# Reading the interface between a nanobody and a YjdM homolog

The starting design is a nanobody (VHH) that sits mainly against loops of its target, Protein YjdM homolog, with CDR3 making most of the contacts and CDR1 alongside.

Target: MRLLYVIKKENPMDQMPNCPKCQSEYVYHDSINFVCPDCGNEWDNNEIQESDDDQLIVKDSNGNLLAEGDNVLLIKDLKLKGSSEVLKKGTKFKNIRLVNGDHNVDCGKIMLKSEFLKKA

Starting binder: QLQLQESGPGLVKPSETLSLTCTVSGGSVRSEFFYWGWIRQPPGKGLEWIGHIDNRGNTNYNPSLENRVTISVDTSKNQFSLKLSSVTAADTAVYYCAREPRENNEDIKPKGGYRGQGTLVTVSS

The predicted pose of the binder on its target:
Amino acid sequence: MRLLYVIKKENPMDQMPNCPKCQSEYVYHDSINFVCPDCGNEWDNNEIQESDDDQLIVKDSNGNLLAEGDNVLLIKDLKLKGSSEVLKKGTKFKNIRLVNGDHNVDCGKIMLKSEFLKKA
Amino acid sequence: QLQLQESGPGLVKPSETLSLTCTVSGGSVRSEFFYWGWIRQPPGKGLEWIGHIDNRGNTNYNPSLENRVTISVDTSKNQFSLKLSSVTAADTAVYYCAREPRENNEDIKPKGGYRGQGTLVTVSS
């Protein structure tokens, strides 16, 4: 079972957390992510580049360009791992941000792939 | 803005039950994307994970503490709580509540979590 430990933004470097799931003392920090090598847990892993976001080109499922602050809709049901919960097709996410990585759309609580979204 | 605020007695007598509450603002304990957890840091030692609860009431506890720990959620107050029974001086620590992301997968990556400011609980006669 995946468990993650949360670091407050104002105090990231002086207190290295143990893994919230297995209590591993070998948790490491690479930039802004905490990773547990023992159980594979990772948290606060929203590695948003501090570089210019304007360099990102992100297209929705229809090929339309997405921009910071856009609203998007989910185009299919997505399952949460470890849960019976389903994120339903048609769910709207407002005021998105664009990030580097395979989950390139920051929808607030979660990050999603732009291929699962359409510009609203 | 998400905020997590610990509350509860700062002094607990040995053999009694430590009881803490975390009040969540700027987010919801009903969210399916997170676990709501407790961690602690004894003086001069590293952080120790205590356990967590999800939006459906499922709990997981640190095996070394599981016989003494109860974590619960009160969705009507947007709070979750810790009870640690039969405390000793070894349970003296700064206690933090925390939001933990659920498991990543190919489709959904929950964002990182947050930790409260912490509250010192001293176990002393």

Numbering is sequential along each chain, not an antibody scheme. Binder F33 and I108 share a hydrophobic patch around target L80, L87 and I110, while binder K109 and K111 hydrogen-bond to the target's backbone. All structures and changes in binding are computed, not measured. Each variant edits the incumbent, the best binder so far.

## E100→K

E100 in CDR3 grazes target L3. Would you expect lysine to loosen the binder's hold?

Yes, the predicted hold loosens, and E100 stays. No reliable pose emerges, so contacts cannot explain why.

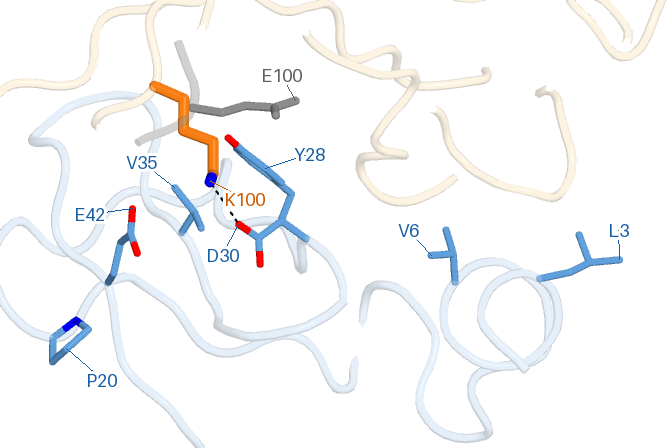
E100→K near target L3, V6 and Y28, with the old side chain gray, the new one orange and target residues blue. The close-ups each come from a single predicted structure, whose polar contacts are dashed; the description keeps to bonds found in a majority of the models.

## E32→M

E32 in CDR1 rests against target L80 and E85. Would methionine strengthen the modelled grip?

Yes, predicted binding strengthens, and M32 is kept. In a shifted pose it also reaches target V86, though binder K111 leaves target M111. A flexible, uncharged chain probably suits this greasy spot beside an acid.

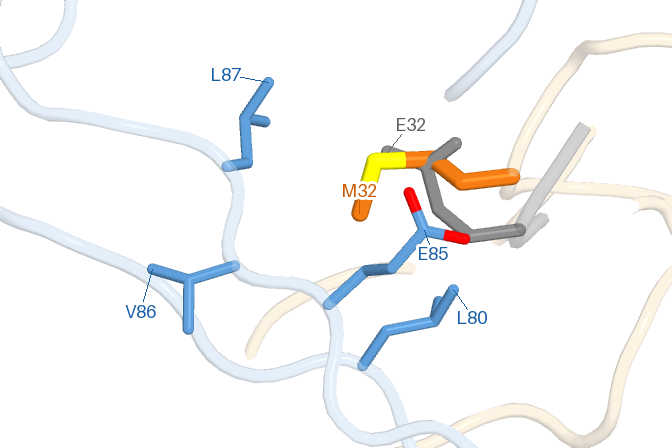
E32→M beside target L80, E85, V86 and L87.

## N105→T

N105 in CDR3 touches target K81 and hydrogen-bonds to target K79's backbone and, through its own backbone, to target H103. True or false: with threonine, predicted binding falls below the incumbent's.

False; it is predicted to bind far better, and T105 is kept. The pose shifts, and threonine lies against target L80 and K81 without those hydrogen bonds. Compact packing may be worth more here.

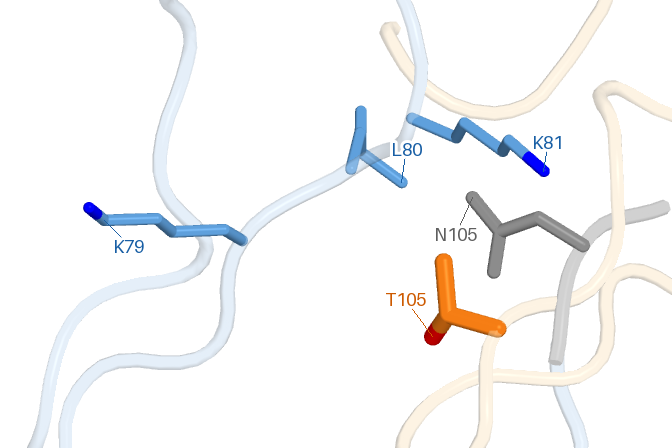
N105→T beside target K79, L80 and K81.

## D107→M

D107 in CDR3 contacts target L78 and F116. Would you expect methionine to loosen the hold?

Yes, the computed hold loosens, so D107 stays. Methionine keeps both neighbours and adds target K76 as the pose shifts, leaving the loss unexplained by contacts.

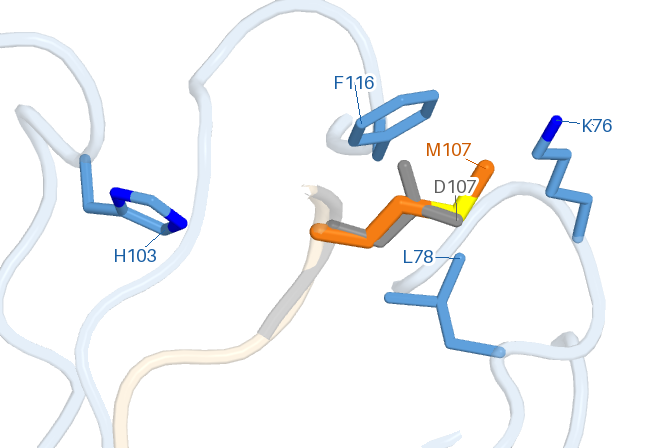
D107→M among target K76, L78, H103 and F116.

## H52→D and R102→T

H52 in CDR2 has no lasting target contact, while R102 in CDR3 skims target L80 through S83. Would aspartate and threonine, respectively, strengthen the modelled grip?

No, the predicted grip is far weaker, and neither is kept. D52 forms a salt bridge with target R2, while T102 loses touch with the target. Binder Y35 and W49 gain contacts with target R2 and L3. The pair may draw the binder into a poorer pose, but neither edit can be blamed alone.

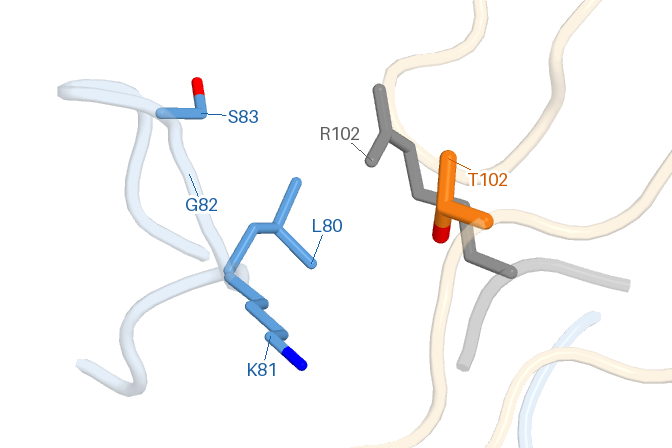
R102→T beside target L80, K81, G82 and S83.

## I108→K

I108 in CDR3 nestles among target L78, L80, L87, I110 and L112. True or false: lysine leaves predicted binding below the incumbent's.

True; it is predicted to bind far less well, and I108 stays. No dependable pose is found, plausibly because burying a charge among hydrophobic side chains is costly.

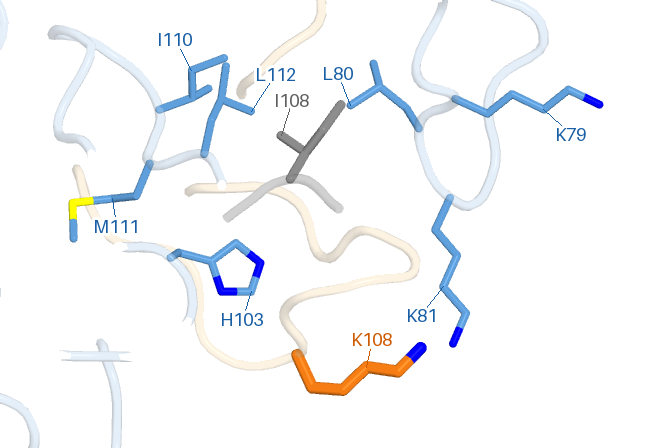
I108→K laid onto the earlier design's pose, near target L80, I110 and L112.

## F33→V and R99→V

F33 in CDR1 contacts target L80, L87, K109 and I110; R99 in CDR3 has no regular target partner. Would you expect valine at both to loosen the hold?

Yes, the predicted hold loosens greatly, and both are dropped. The pose is uncertain. Losing the aromatic ring could leave a gap, though R99→V might also disturb CDR3.

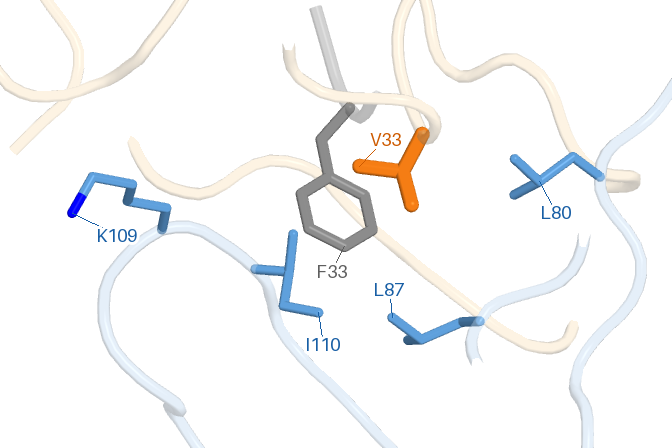
F33→V beside target L80, L87, K109 and I110.

## R102→K and G113→A

In CDR3, R102 brushes target L80 through S83, and G113 makes no consistent contact. Would lysine and alanine, respectively, strengthen the computed grip?

No, predicted binding weakens sharply, and the incumbent stands. K102 only grazes target L80, and A113 target P12 and M13. Binder E103 gains a salt bridge with target K81, while binder E100 leaves target Y5. Either edit might reshape CDR3; the contacts do not settle it.

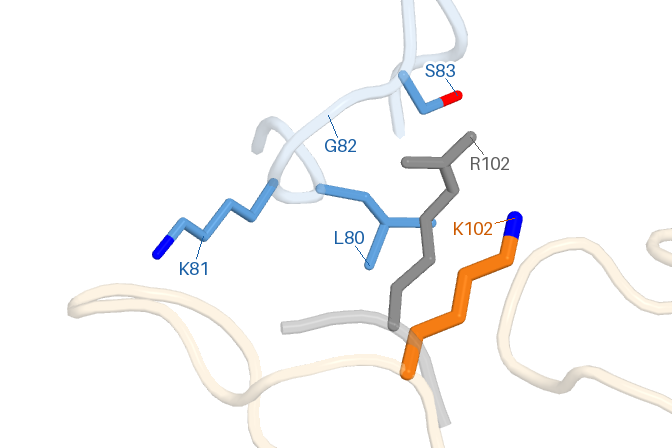
R102→K beside target L80, K81, G82 and S83.

## T105→W and D107→M

T105 lies against target L80 and K81, and D107 against target L78 and F116. True or false: with tryptophan and methionine there, predicted binding declines.

True; it declines steeply in the model, and neither is kept. W105 spreads across target L78, K79, L80, E85 and V86, while binder M32 and F33 both lose target L80. D107→M alone costs less, suggesting that the bulky ring adds harm by displacing CDR1.

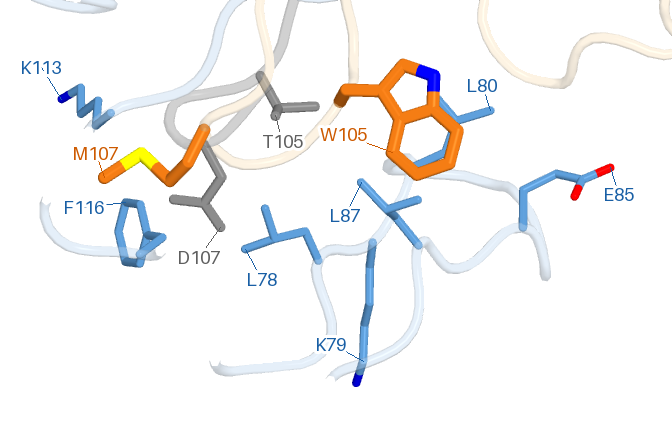
T105→W and D107→M near target L78, L80 and F116, with the old binder laid onto the new pose.

## M32→L

M32 now touches target L80, E85, V86 and L87. Would you expect leucine to loosen the hold?

Yes, the modelled hold loosens, so M32 stays. The pose shifts, and leucine retains only target L80 and E85, probably lacking methionine's reach.

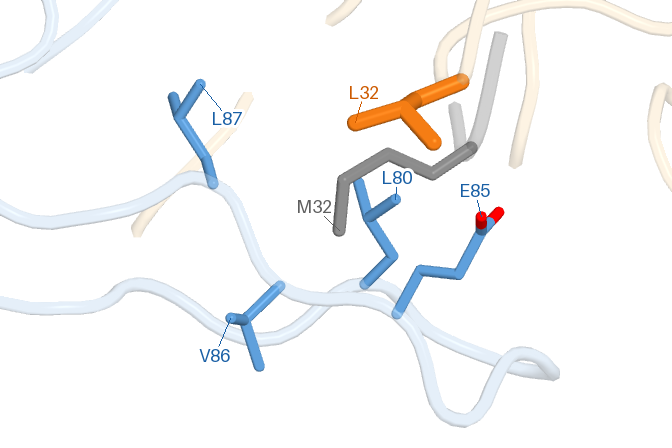
M32→L beside target L80, E85, V86 and L87.

## M32→I

M32 spans target L80 and E85 through L87. Would isoleucine strengthen the predicted grip?

No, the computed grip weakens, and M32 again stays. Isoleucine also misses target V86 and L87, suggesting that length and flexibility matter beyond hydrophobicity.

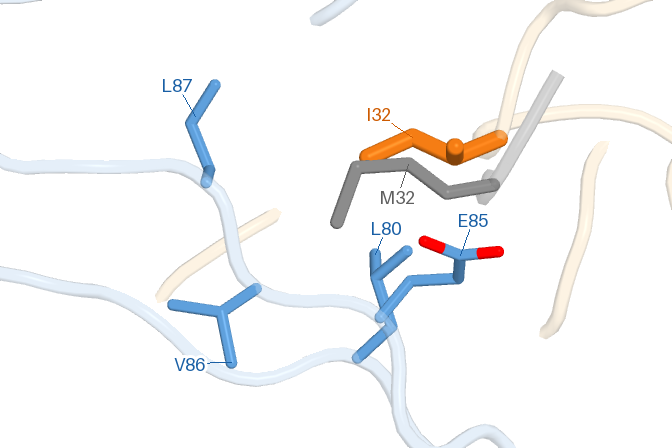
M32→I beside target L80, E85, V86 and L87.

## E103→D

E103 in CDR3 leans on target K81. True or false: with aspartate, predicted binding trails the incumbent's.

True; it is predicted to bind less well, and E103 stays. Aspartate still touches target K81, but the pose moves and binder E100 loses target Y5. The shorter chain may force that adjustment.

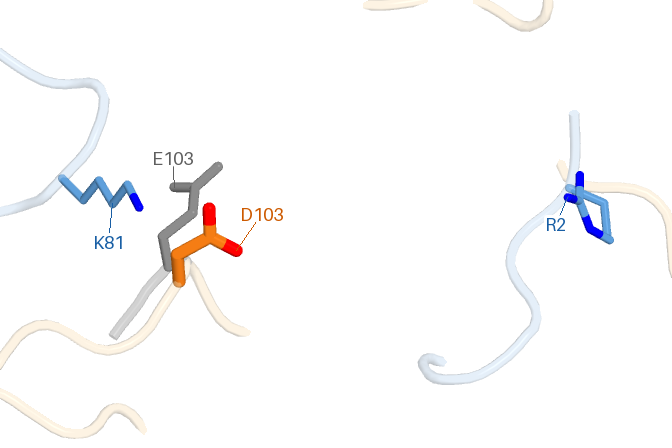
E103→D near target R2 and K81.

## F33→W

F33 sits against target L80, L87, K109 and I110. Would you expect tryptophan to loosen the hold?

Yes, the predicted hold is far looser, so F33 stays. Tryptophan keeps those partners, but binder M32 loses target V86 and L87, and binder R56 loses target E85. The larger ring seems to push its neighbours out of place.

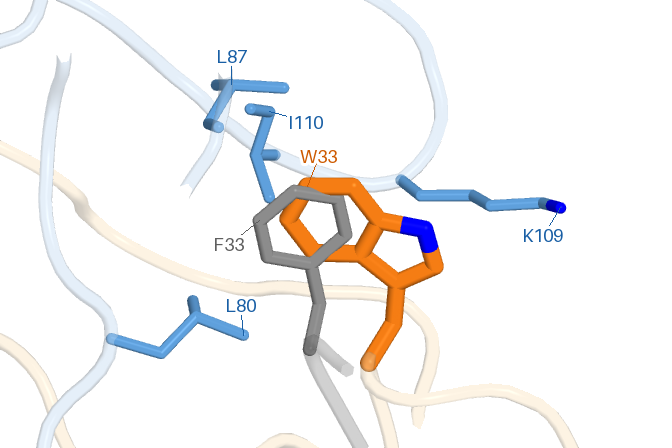
F33→W beside target L80, L87, K109 and I110.

## S31→D and G113→E

S31 in CDR1 just reaches target K109, while G113 has no stable target contact. Would aspartate and glutamate, respectively, strengthen the modelled grip?

Yes, predicted binding strengthens, and both are carried forward. In a shifted pose, D31 forms a salt bridge with target K109, while E113 finds no steady partner. The charge pair is the likelier cause, though the edits arrive together.

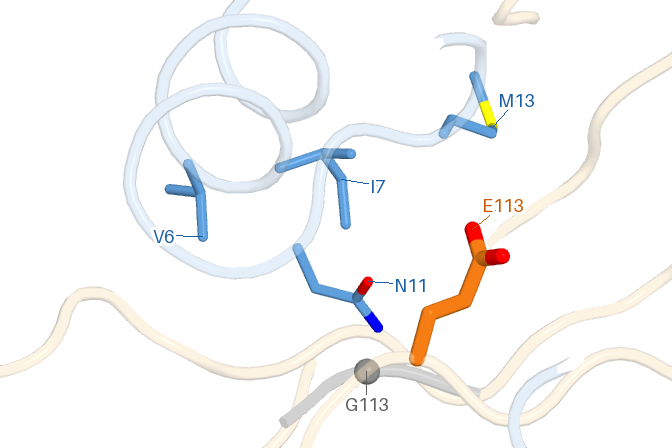
G113→E with target V6, I7, N11 and M13.

## K111→L

K111 in CDR3 forms a salt bridge with target D106 and hydrogen-bonds to the backbone of target G108 and K109. True or false: leucine lowers predicted binding.

True; computed binding is far weaker, and K111 stays. Leucine keeps the backbone bond to target K109 and touches target M111, but loses the salt bridge and the bond to target G108, which probably explains the drop. Binder T105 also leaves target L80.

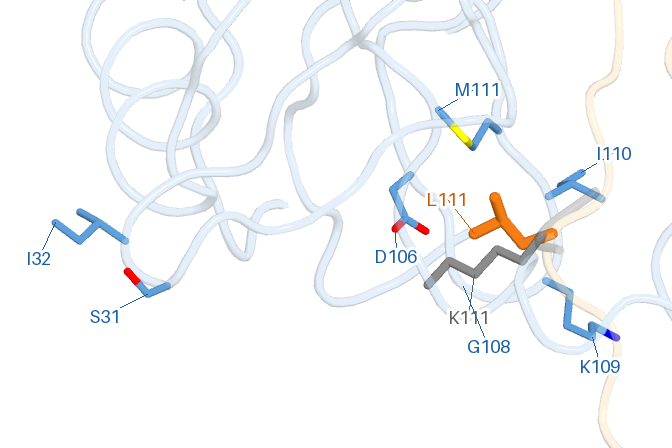
K111→L near target D106, G108, K109 and M111.

## D31→T

D31 pairs its charge with target K109. Would you expect threonine to loosen the hold?

Yes, the predicted hold loosens, so D31 stays. Threonine only brushes that lysine. With binder E113 unchanged, this supports a contribution from the salt bridge.

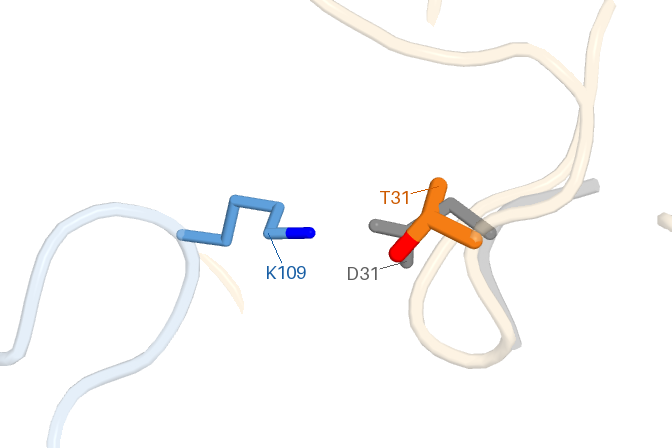
D31→T beside target K109.

## D107→L

D107 rests on target L78 and F116. Would leucine strengthen the computed grip?

No, the predicted grip weakens, and D107 stays. Leucine keeps both contacts, but the pose shifts and binder N55 loses its hydrogen bond to target E85. Since methionine also loses ground, aspartate's small size or charge may help position the loop.

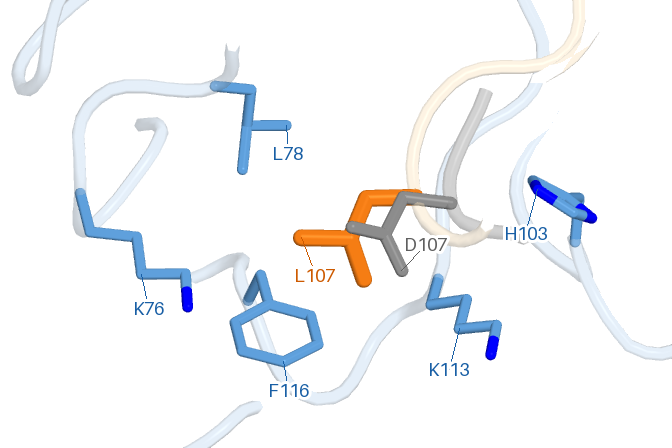
D107→L near target L78, K113 and F116, with the old binder laid onto the new pose.

## The resulting design

The overall best carries S31→D, E32→M, N105→T and G113→E. It is predicted to bind far better than the start, with a confidently modelled interface.

Final binder: QLQLQESGPGLVKPSETLSLTCTVSGGSVRDMFFYWGWIRQPPGKGLEWIGHIDNRGNTNYNPSLENRVTISVDTSKNQFSLKLSSVTAADTAVYYCAREPRENTEDIKPKGEYRGQGTLVTVSS

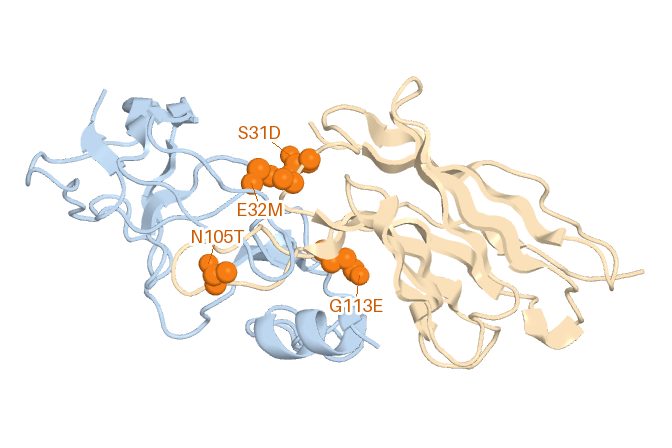
The final complex, with the target pale blue, the binder pale orange and side chains that differ from the start as orange spheres.

## What this target wants

The predictions favor a closely fitted hydrophobic core, with binder F33 and I108 covering the patch formed by target L78, L80, L87, I110 and L112. Beside it, they prefer long, flexible methionine at binder position 32 and compact threonine at 105. At the edges they favor charge pairs, binder D31 with target K109 and binder K111 with target D106, and they prefer to retain binder E103 and D107. Binder E113's own contribution is unresolved.

They disfavor a positive charge at binder position 108, tryptophan at 33 and probably 105, branched chains at 32, a shorter acid at 103, charge reversal at 100, and hydrophobic replacements at 107 or 111. Both variants replacing binder R102 fare far worse, though each carries a second edit. Across this surface, predicted binding appears to reward side chains that fit without displacing their neighbours.